Designing a nanobody against an ImmA/IrrE family metallo-endopeptidase

The surface we are looking at belongs to an ImmA/IrrE family metallo-endopeptidase from Bacillota. Its main feature is a helix near the N-terminus, where glutamates run alongside a strip of hydrophobic side chains and a glycine. Neighbouring helices, a strand and some loops complete the patch that our binder, a nanobody, covers. Every structure and outcome here is an in silico prediction, a model's assessment of the interface with no measurement behind it.

Here is the target: MTWIKEIVEGLIEVYKTRNVYEIIEILDIKLIRKEMRPGIKGRFLRDLFYNEYIYISNELSDEEEKVVIAHELGHAILHTNLNSSYYTENHLLNKDKIEYQANKFAAELLISNNIDFSTYDSMTIKEMSCILGVSERLIELKFK

And here is the starting nanobody: EVQLVESGGGLVQAGGSLRLSCVASGINIRNNLMAWYRQPPGNERDWVATIGGSATYYADSVKGRFTVSRDNAKNTLYLQMNSLEPEDTATYYCWDYKSRIWGQGTLVTVSS

The two are predicted to dock like this:
């Protein structure tokens, strides 16, 4: 999805960062860490007064936490009519249009544009996952 | 109060041109990530163009025909639309990614 990549590139140009924590602060999105129900890793919420919240489970690794935040940030940026969404187990495999778009947003944001597809021609997705410290599915979303 | 007000829409023949304006108040749009979206009748809102600090980005369907620009002194975003086609018929919306406020939209109708 070329349009999502171009929006992400614009965000990075204007805000001078790929760091999800810095971006949500710039956008006045509140990050709340809490215990979540089993199977729930995060949630995006936009209330009636247009306050925006990203909830994340206390139990996530640092790497996984960034993926959840980037995905929910994708909803905040791309999906202006969406008021609530949950991030669940294996959510990067979700094929729903809106969830796929948020996953694509997360992949474009978290994986640097300095790494193009031709650089990885000799590597497997598993090898790239190990080197980059991100899931294989996120790499597929970035370069597909 | 943050407001974006689009104007400049109307009826135009295919091949014609229009310039849309989006006047912002309550925010300063200087160097903000701003965009134009459009909603064709009976369809979802589609991304058209984005302007960052200096870079511009365009949907494939409008590349070479549309130009997004900004006048910081007037706090106004523009969309210059040339070589209009009936498929460009839509309500056009201005968007600021920081404030996340939509304007009311301006209707562009391109007749064949």
């Amino acid at each position: 999805m070329t349009w999502i990549k171009e929006i992400v590139e614009g965000l990075i140009e204007v805000y001078k960062t790929r760091n999800v924590y810095e971006i949500i602060e710039i956008l006045d999105i509140k990050l709340i860490r809490k215990e979540m129900r089993p199977g729930i890793k995060g949630r995006f919420l936009r209330d009636l007064f247009y306050n925006e919240y990203i909830y994340i489970s206390n139990e996530l690794s640092d790497e996984e936490e960034k993926v959840v935040i980037a995905h929910e940030l994708g909803h905040a940026i791309l999906h202006t009519n969406l008021n609530s969404s949950y991030y669940t187990e294996n959510h990067l495999l979700n094929k729903d249009k809106i969830e796929y778009q948020a996953n694509k947003f997360a992949a474009e944001l978290l994986i640097s544009n300095n790494i193009d597809f031709s650089t990885y021609d000799s590597m497997t997705i598993k090898e790239m996952s190990c080197i980059l410290g991100v899931s294989e599915r996120l790499i597929e979303l970035k370069f597909k | 109060e943050v407001q974006l007000v689009e104007s400049g829409g109307g009826l135009v023949q295919a091949g014609g041109s229009l310039r849309l304006s989006c006047v912002a108040s309550g925010i300063n749009i200087r160097n903000n990530l701003m965009a134009w979206y459009r909603q064709p009748p009976g369809n979802e809102r589609d991304w058209v163009a984005t302007i960052g600090g200096s870079a511009t980005y365009y949907a494939d369907s409008v590349k070479g025909r549309f130009t997004v620009s900004r006048d910081n002194a007037k706090n106004t975003l523009y969309l210059q639309m040339n070589s209009l086609e009936p498929e460009d018929t839509a309500t056009y919306y201005c968007w600021d990614y920081k404030s996340r406020i939509w304007g009311q939209g301006t209707l562009v109708t391109v007749s064949s």

Residues are numbered sequentially along each chain, without an antibody numbering scheme. At the outset, the binder's CDR1 and CDR2 loops lie against that first helix, while CDR3 reaches the target's Ile7, Leu27, Glu52, Ile77 and Thr80. A script chooses the swaps, all in the binder, and each trial is built on and compared with the best design so far.

We begin with Gly53Asn in CDR2 and Arg100Tyr in CDR3, and predicted binding is much weaker. The binder's Gly53 starts with a backbone hydrogen bond to the target's Glu13. Arg100 forms a salt bridge with the target's Glu52 and a hydrogen bond to the backbone of Leu27. Tyrosine cannot supply that positive charge, which may matter, but the model cannot place this variant reliably and we cannot separate the swaps.

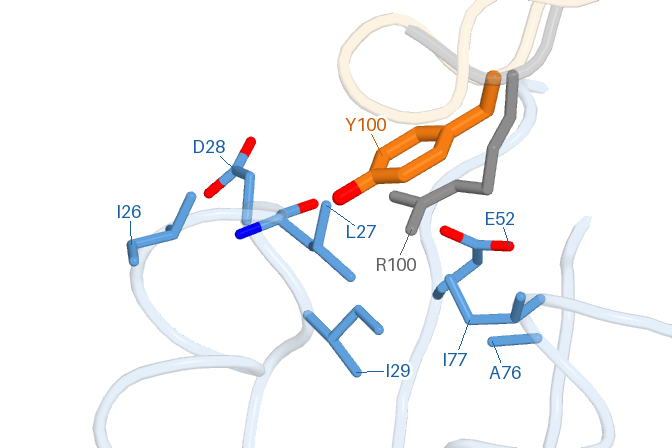
Arg100Tyr, laid onto the earlier pose near the target's Leu27 and Glu52, with the old side chain gray, the new one orange and target residues blue. Dashes in these pictures mark polar contacts in a single prediction; the text follows the consensus of the predictions, so the two can differ.

Next, Leu33Tyr in CDR1 is expected to reduce affinity sharply. The leucine nestles against the target's Gly10, Leu11 and Val14, where the glycine's lack of a side chain lets it approach the helix closely. No dependable pose emerges for the tyrosine, and I would infer that its ring is too bulky.

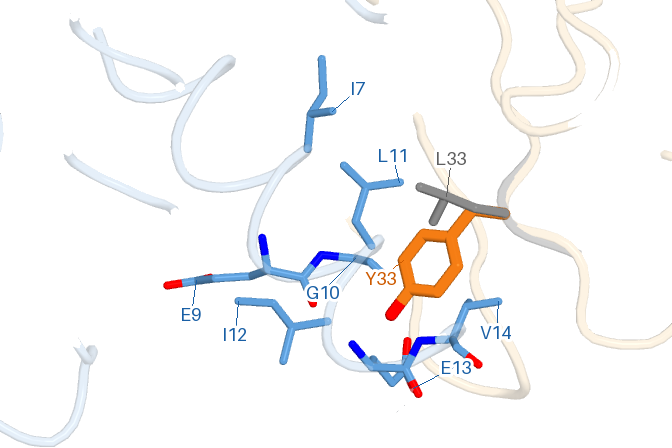
Leu33Tyr, laid onto the earlier pose beside the target's Gly10, Leu11 and Val14.

With Leu33Ile, computed binding goes down steeply. Isoleucine matches leucine in size and hydrophobic character, but it branches closer to the backbone. Its placement is uncertain, though the result suggests that the patch around the target's Gly10 is sensitive to shape.

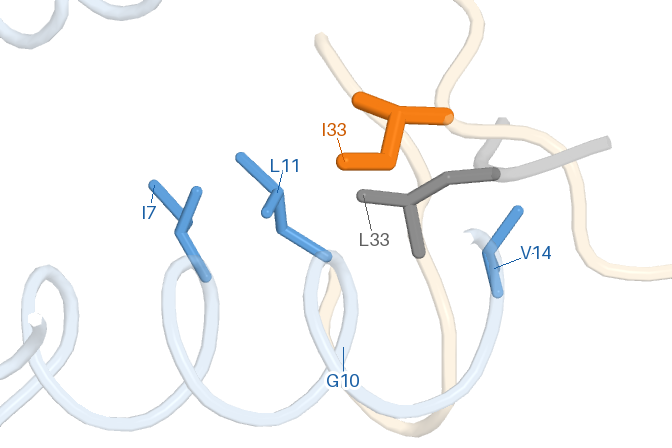
Leu33Ile with the target's Ile7, Gly10, Leu11 and Val14.

At the same position, Leu33Asn is predicted to be very damaging. Asparagine has roughly leucine's outline but ends in a polar amide. The model settles on no arrangement, and a plausible reason is that the target's Leu11 and Val14 offer the amide no side-chain hydrogen bonds in return for the water it sheds.

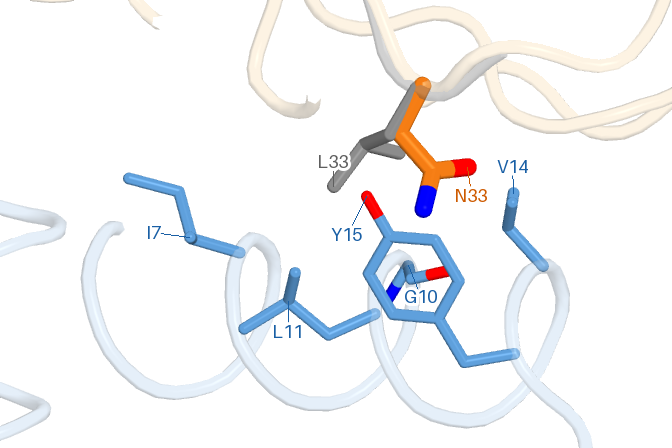
Leu33Asn, laid onto the earlier pose near the target's Gly10, Leu11 and Val14.

Now we pair Tyr58Phe in CDR2 with Tyr97Asn in CDR3, and predicted binding is weaker. The binder's Tyr58 only grazes the target's Glu6, whereas Tyr97 rests against Ile7 and Ile77. Trading that ring for a small amide probably gives up hydrophobic contact, but with paired swaps and an unreliable pose, the cause stays open.

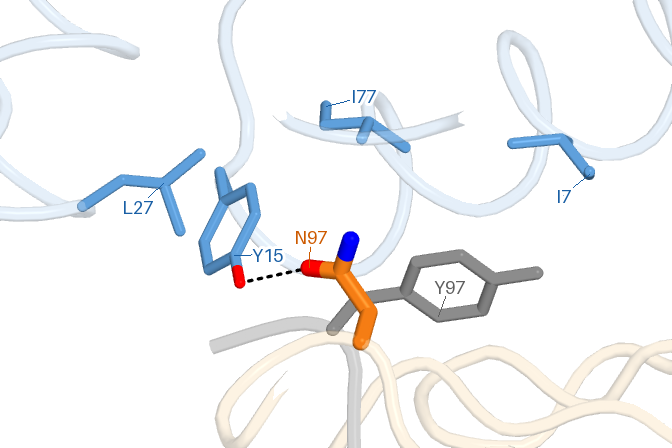
Tyr97Asn among the target's Ile7, Tyr15, Leu27 and Ile77.

Asn32Met in CDR1, together with Tyr57Met in CDR2, is predicted to diminish binding greatly. The binder's Asn32 is at the fringe of the interface by the target's Val14, and Tyr57 lies along Glu6, Glu9 and Gly10. Methionine has little to offer those glutamates, although either swap could be responsible, and the new contacts cannot be trusted.

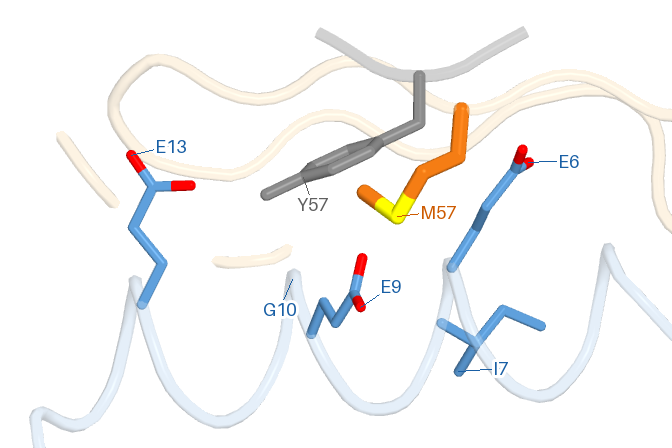
Tyr57Met beside the target's Glu6, Glu9 and Gly10.

Tyr97Glu, on its own, is expected to reduce affinity. It puts a negative charge where the ring meets the target's Ile7 and Ile77. The resulting pose is doubtful, but burying a carboxylate among hydrophobic side chains is usually costly.

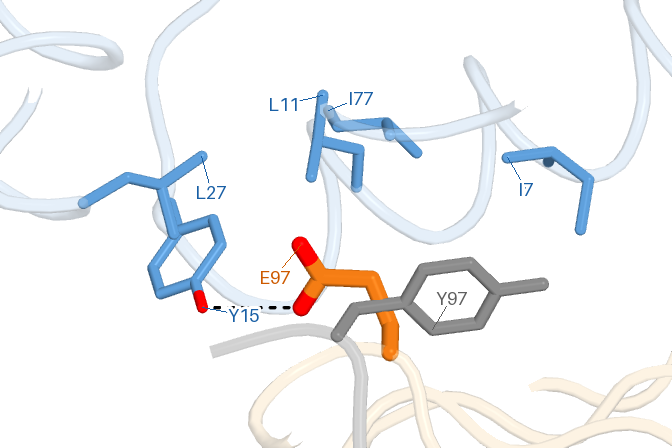
Tyr97Glu with the target's Ile7, Leu11, Leu27 and Ile77.

What about Tyr97Met? Computed binding goes down. Here we do have a pose to read: methionine keeps the contact with the target's Ile77 and reaches Leu11 and Leu27, but lets go of Ile7. Hydrophobic character alone seems insufficient, perhaps because a flexible chain fills this space less well than tyrosine's broad ring.

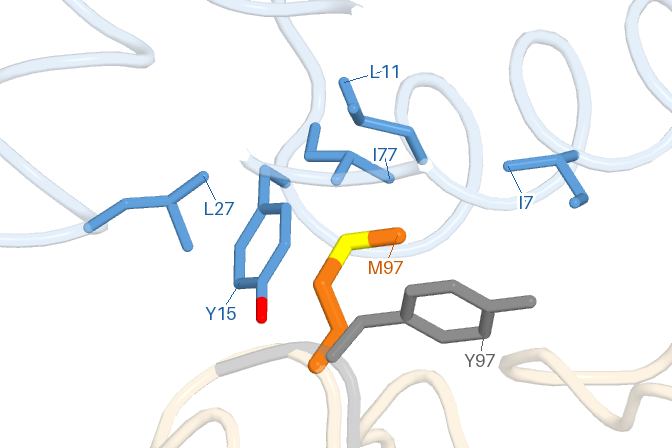
Tyr97Met among the target's Ile7, Leu11, Leu27 and Ile77.

Back in CDR2, Gly53Pro is predicted to be severely damaging. Glycine's backbone makes a hydrogen bond to the target's Glu13, and proline both lacks an amide hydrogen and restricts how a loop can bend. Either property could disturb that bond, though the model offers no convincing complex in which to check.

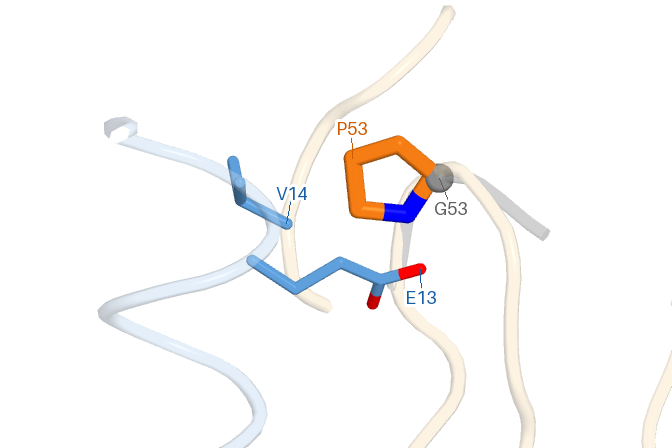
Gly53Pro, laid onto the earlier pose next to the target's Glu13 and Val14.

For Lys98Val in CDR3, predicted binding is far weaker. The lysine only brushes the target's Tyr15, Ile26 and Leu27, and the valine variant has no well-defined pose. Such light contacts do not explain so large a loss.

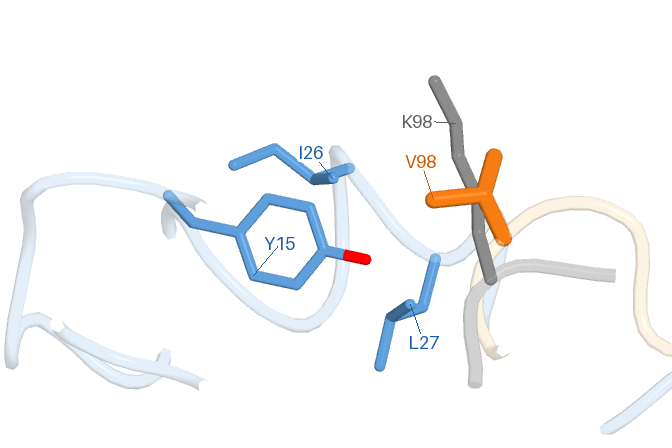
Lys98Val near the target's Tyr15, Ile26 and Leu27.

Also in CDR3, Trp95Thr is expected to reduce affinity substantially. The tryptophan leans on the target's Thr80, as does the binder's Trp102. We cannot say where the threonine ends up, but so small a side chain would probably leave a gap in that packing.

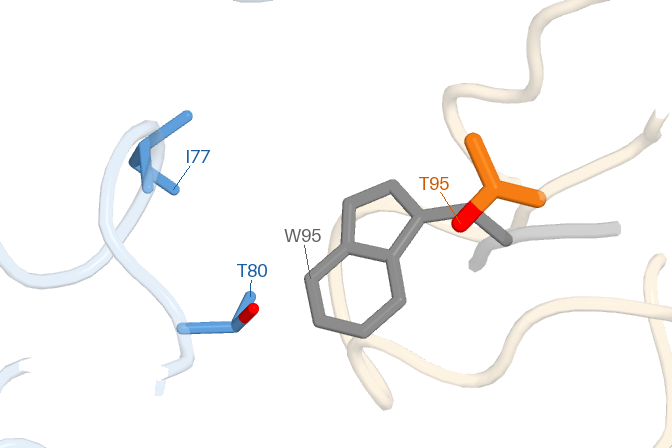
Trp95Thr with the target's Ile77 and Thr80.

We return to CDR1 for Leu33Phe, and computed binding goes down a long way, again without a credible pose. Phenylalanine is tyrosine minus the hydroxyl, so that group alone cannot account for the tyrosine result. An aromatic ring seems to fit poorly where leucine meets the target's Gly10, Leu11 and Val14.

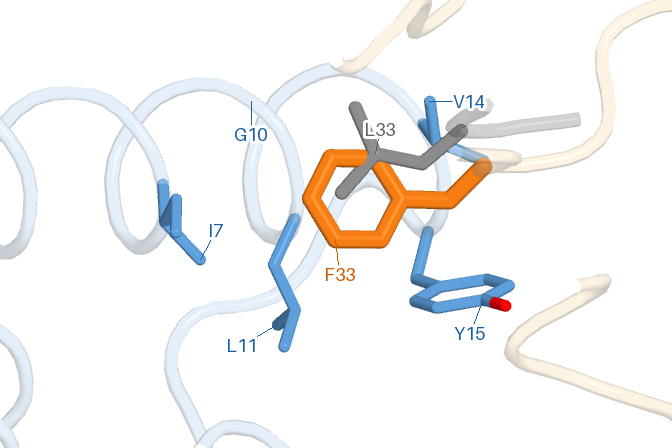
Leu33Phe beside the target's Gly10, Leu11 and Val14.

Combining Ser54Asp in CDR2 with Lys98Tyr is predicted to diminish binding. The binder's Ser54 hydrogen-bonds to the target's Glu13 through its backbone, and Lys98 skims Tyr15, Ile26 and Leu27. The new arrangement is unresolved. Since replacing the lysine alone is predicted to be costly, we should not assume the aspartate is at fault.

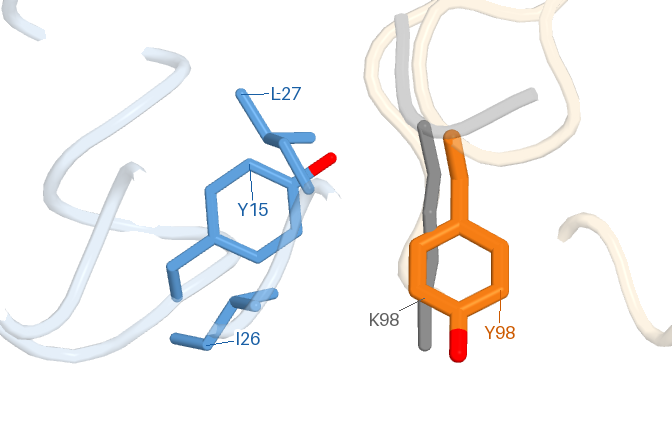
Lys98Tyr near the target's Tyr15, Ile26 and Leu27.

With Asn31Asp and Leu33Ala, both in CDR1, predicted binding is weaker. The binder's Asn31 makes only glancing contact with the target's Val14, while alanine would remove most of the side chain that covers Gly10, Leu11 and Val14. Lost packing is a reasonable guess, but the pose is uncertain and neither swap is tested alone. The starting nanobody is still the best design so far.

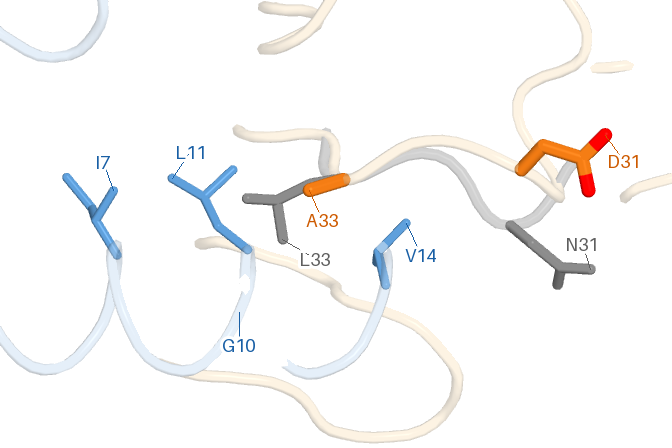
Leu33Ala and Asn31Asp with the target's Gly10, Leu11 and Val14.

Ser54Glu, by itself, is expected to enhance affinity. The backbone hydrogen bond to the target's Glu13 is there before and after, and no new contact appears to explain the gain. An acid beside an acid may look surprising, but a bond made by the backbone can leave the side chain free to point elsewhere. We carry Glu54 forward in the best design so far.

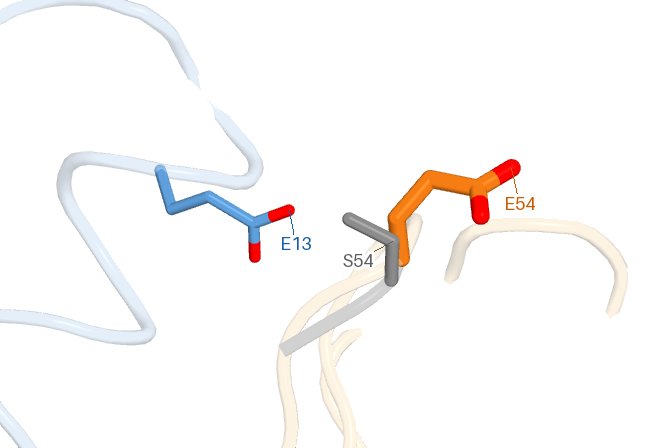
Ser54Glu next to the target's Glu13.

On that background we make Trp95Gln and Tyr97Phe, and computed binding goes down. Phenylalanine keeps tyrosine's contacts with the target's Ile7 and Ile77, but glutamine hardly reaches Thr80, where tryptophan sat snugly. The binder's Arg100 also loses its packing against the target's Glu52. This points toward the missing tryptophan, in line with the threonine trial, although tyrosine's hydroxyl may matter too. Neither swap is kept.

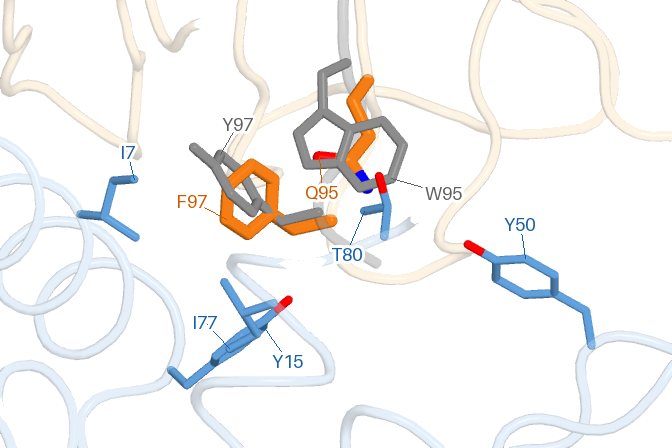
Tyr97Phe and Trp95Gln with the target's Ile7, Ile77 and Thr80.

Arg30Ser in CDR1, with Gly53Leu, is predicted to boost binding. The binder's position 30 has no lasting contact with the target in either form. Leu53 preserves the backbone hydrogen bond to the target's Glu13 and adds packing against Glu13 and Val14. Unlike proline, leucine retains its amide hydrogen, and unlike asparagine it brings a hydrophobic surface to the valine. That is an attractive explanation, but no trial isolates it. Both swaps join the best design so far.

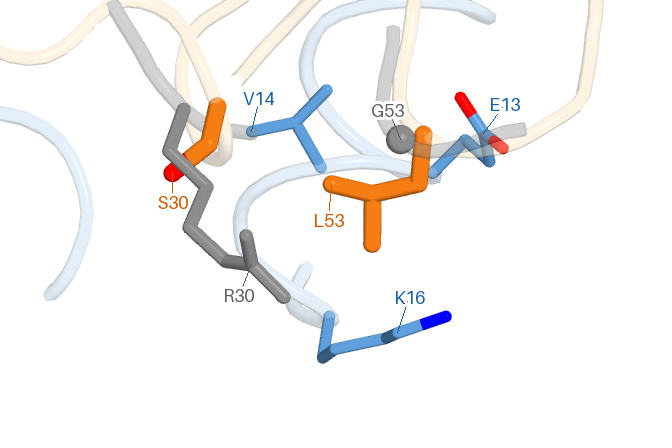
Gly53Leu and Arg30Ser with the target's Glu13, Val14 and Lys16.

Now take Tyr57Arg, which is predicted to be advantageous. Tyrosine lay along the target's Glu6, Glu9 and Gly10. Arginine gives up Gly10, stays against both glutamates and forms a salt bridge with Glu6. Elsewhere, the binder's Tyr97 gains contact with the target's Leu11. A long, positively charged side chain appears to suit this acidic stretch, offering an attraction that neither tyrosine nor methionine can. This swap is kept too.

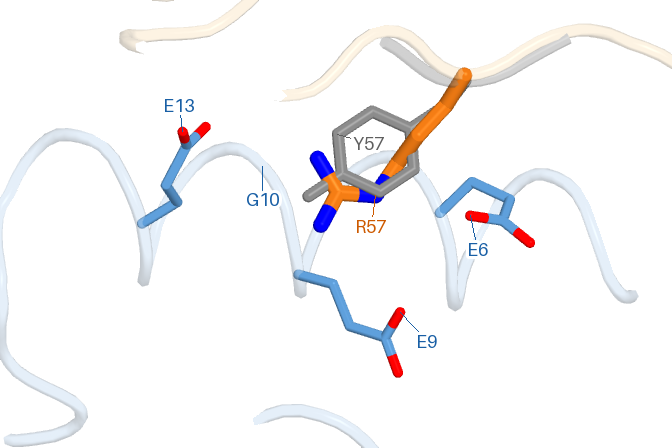
Tyr57Arg beside the target's Glu6, Glu9, Gly10 and Glu13.

That gives us the best design overall, carrying Arg30Ser, Gly53Leu, Ser54Glu and Tyr57Arg. Its predicted binding is much stronger than that of the starting nanobody, and the model is confident about its interface.

Here is its sequence: EVQLVESGGGLVQAGGSLRLSCVASGINISNNLMAWYRQPPGNERDWVATIGLEATRYADSVKGRFTVSRDNAKNTLYLQMNSLEPEDTATYYCWDYKSRIWGQGTLVTVSS

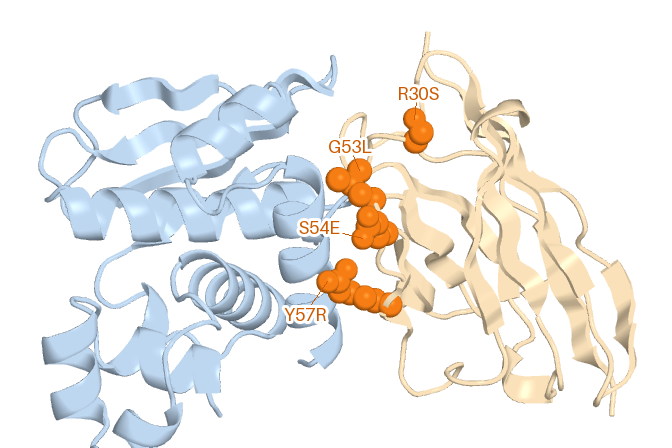
The whole final complex, with the target pale blue, the binder pale orange and the side chains that differ from the start as orange spheres.

So what does this target want from a binder? On the hydrophobic side of its first helix, the predictions favor a close fit: leucine at binder position 33 against Gly10, Leu11 and Val14, and tyrosine at 97 against Ile7, Leu11 and Ile77. On the acidic side, they favor arginine at 57 for the target's Glu6, and a CDR2 backbone that hydrogen-bonds to Glu13 from positions 53 to 55. Leucine at 53, reaching the target's Val14, and glutamate at 54 both belong to the preferred loop, though the leucine arrives together with Ser30 and the glutamate's benefit is unexplained.

Around that core, the predictions favor keeping the binder's Trp95 against the target's Thr80 and Lys98 beside Leu27. Arg100, bridging to the target's Glu52, is also retained, but is never tested alone. The framework contributes in the model as well, although no trial probes it: Trp47 lies against the target's Trp3, Glu6 and Ile7, Glu44 pairs with Lys97, and Trp102 hydrogen-bonds to Thr80.

As for what to avoid in the binder, the predictions argue against aromatic, polar or differently branched replacements at 33, proline at 53, a small side chain at 95, an acid or a flexible chain at 97, and valine at 98. What they favor is preserving the hydrophobic fit while meeting the target's glutamates with backbone hydrogen bonds and a well-placed positive charge.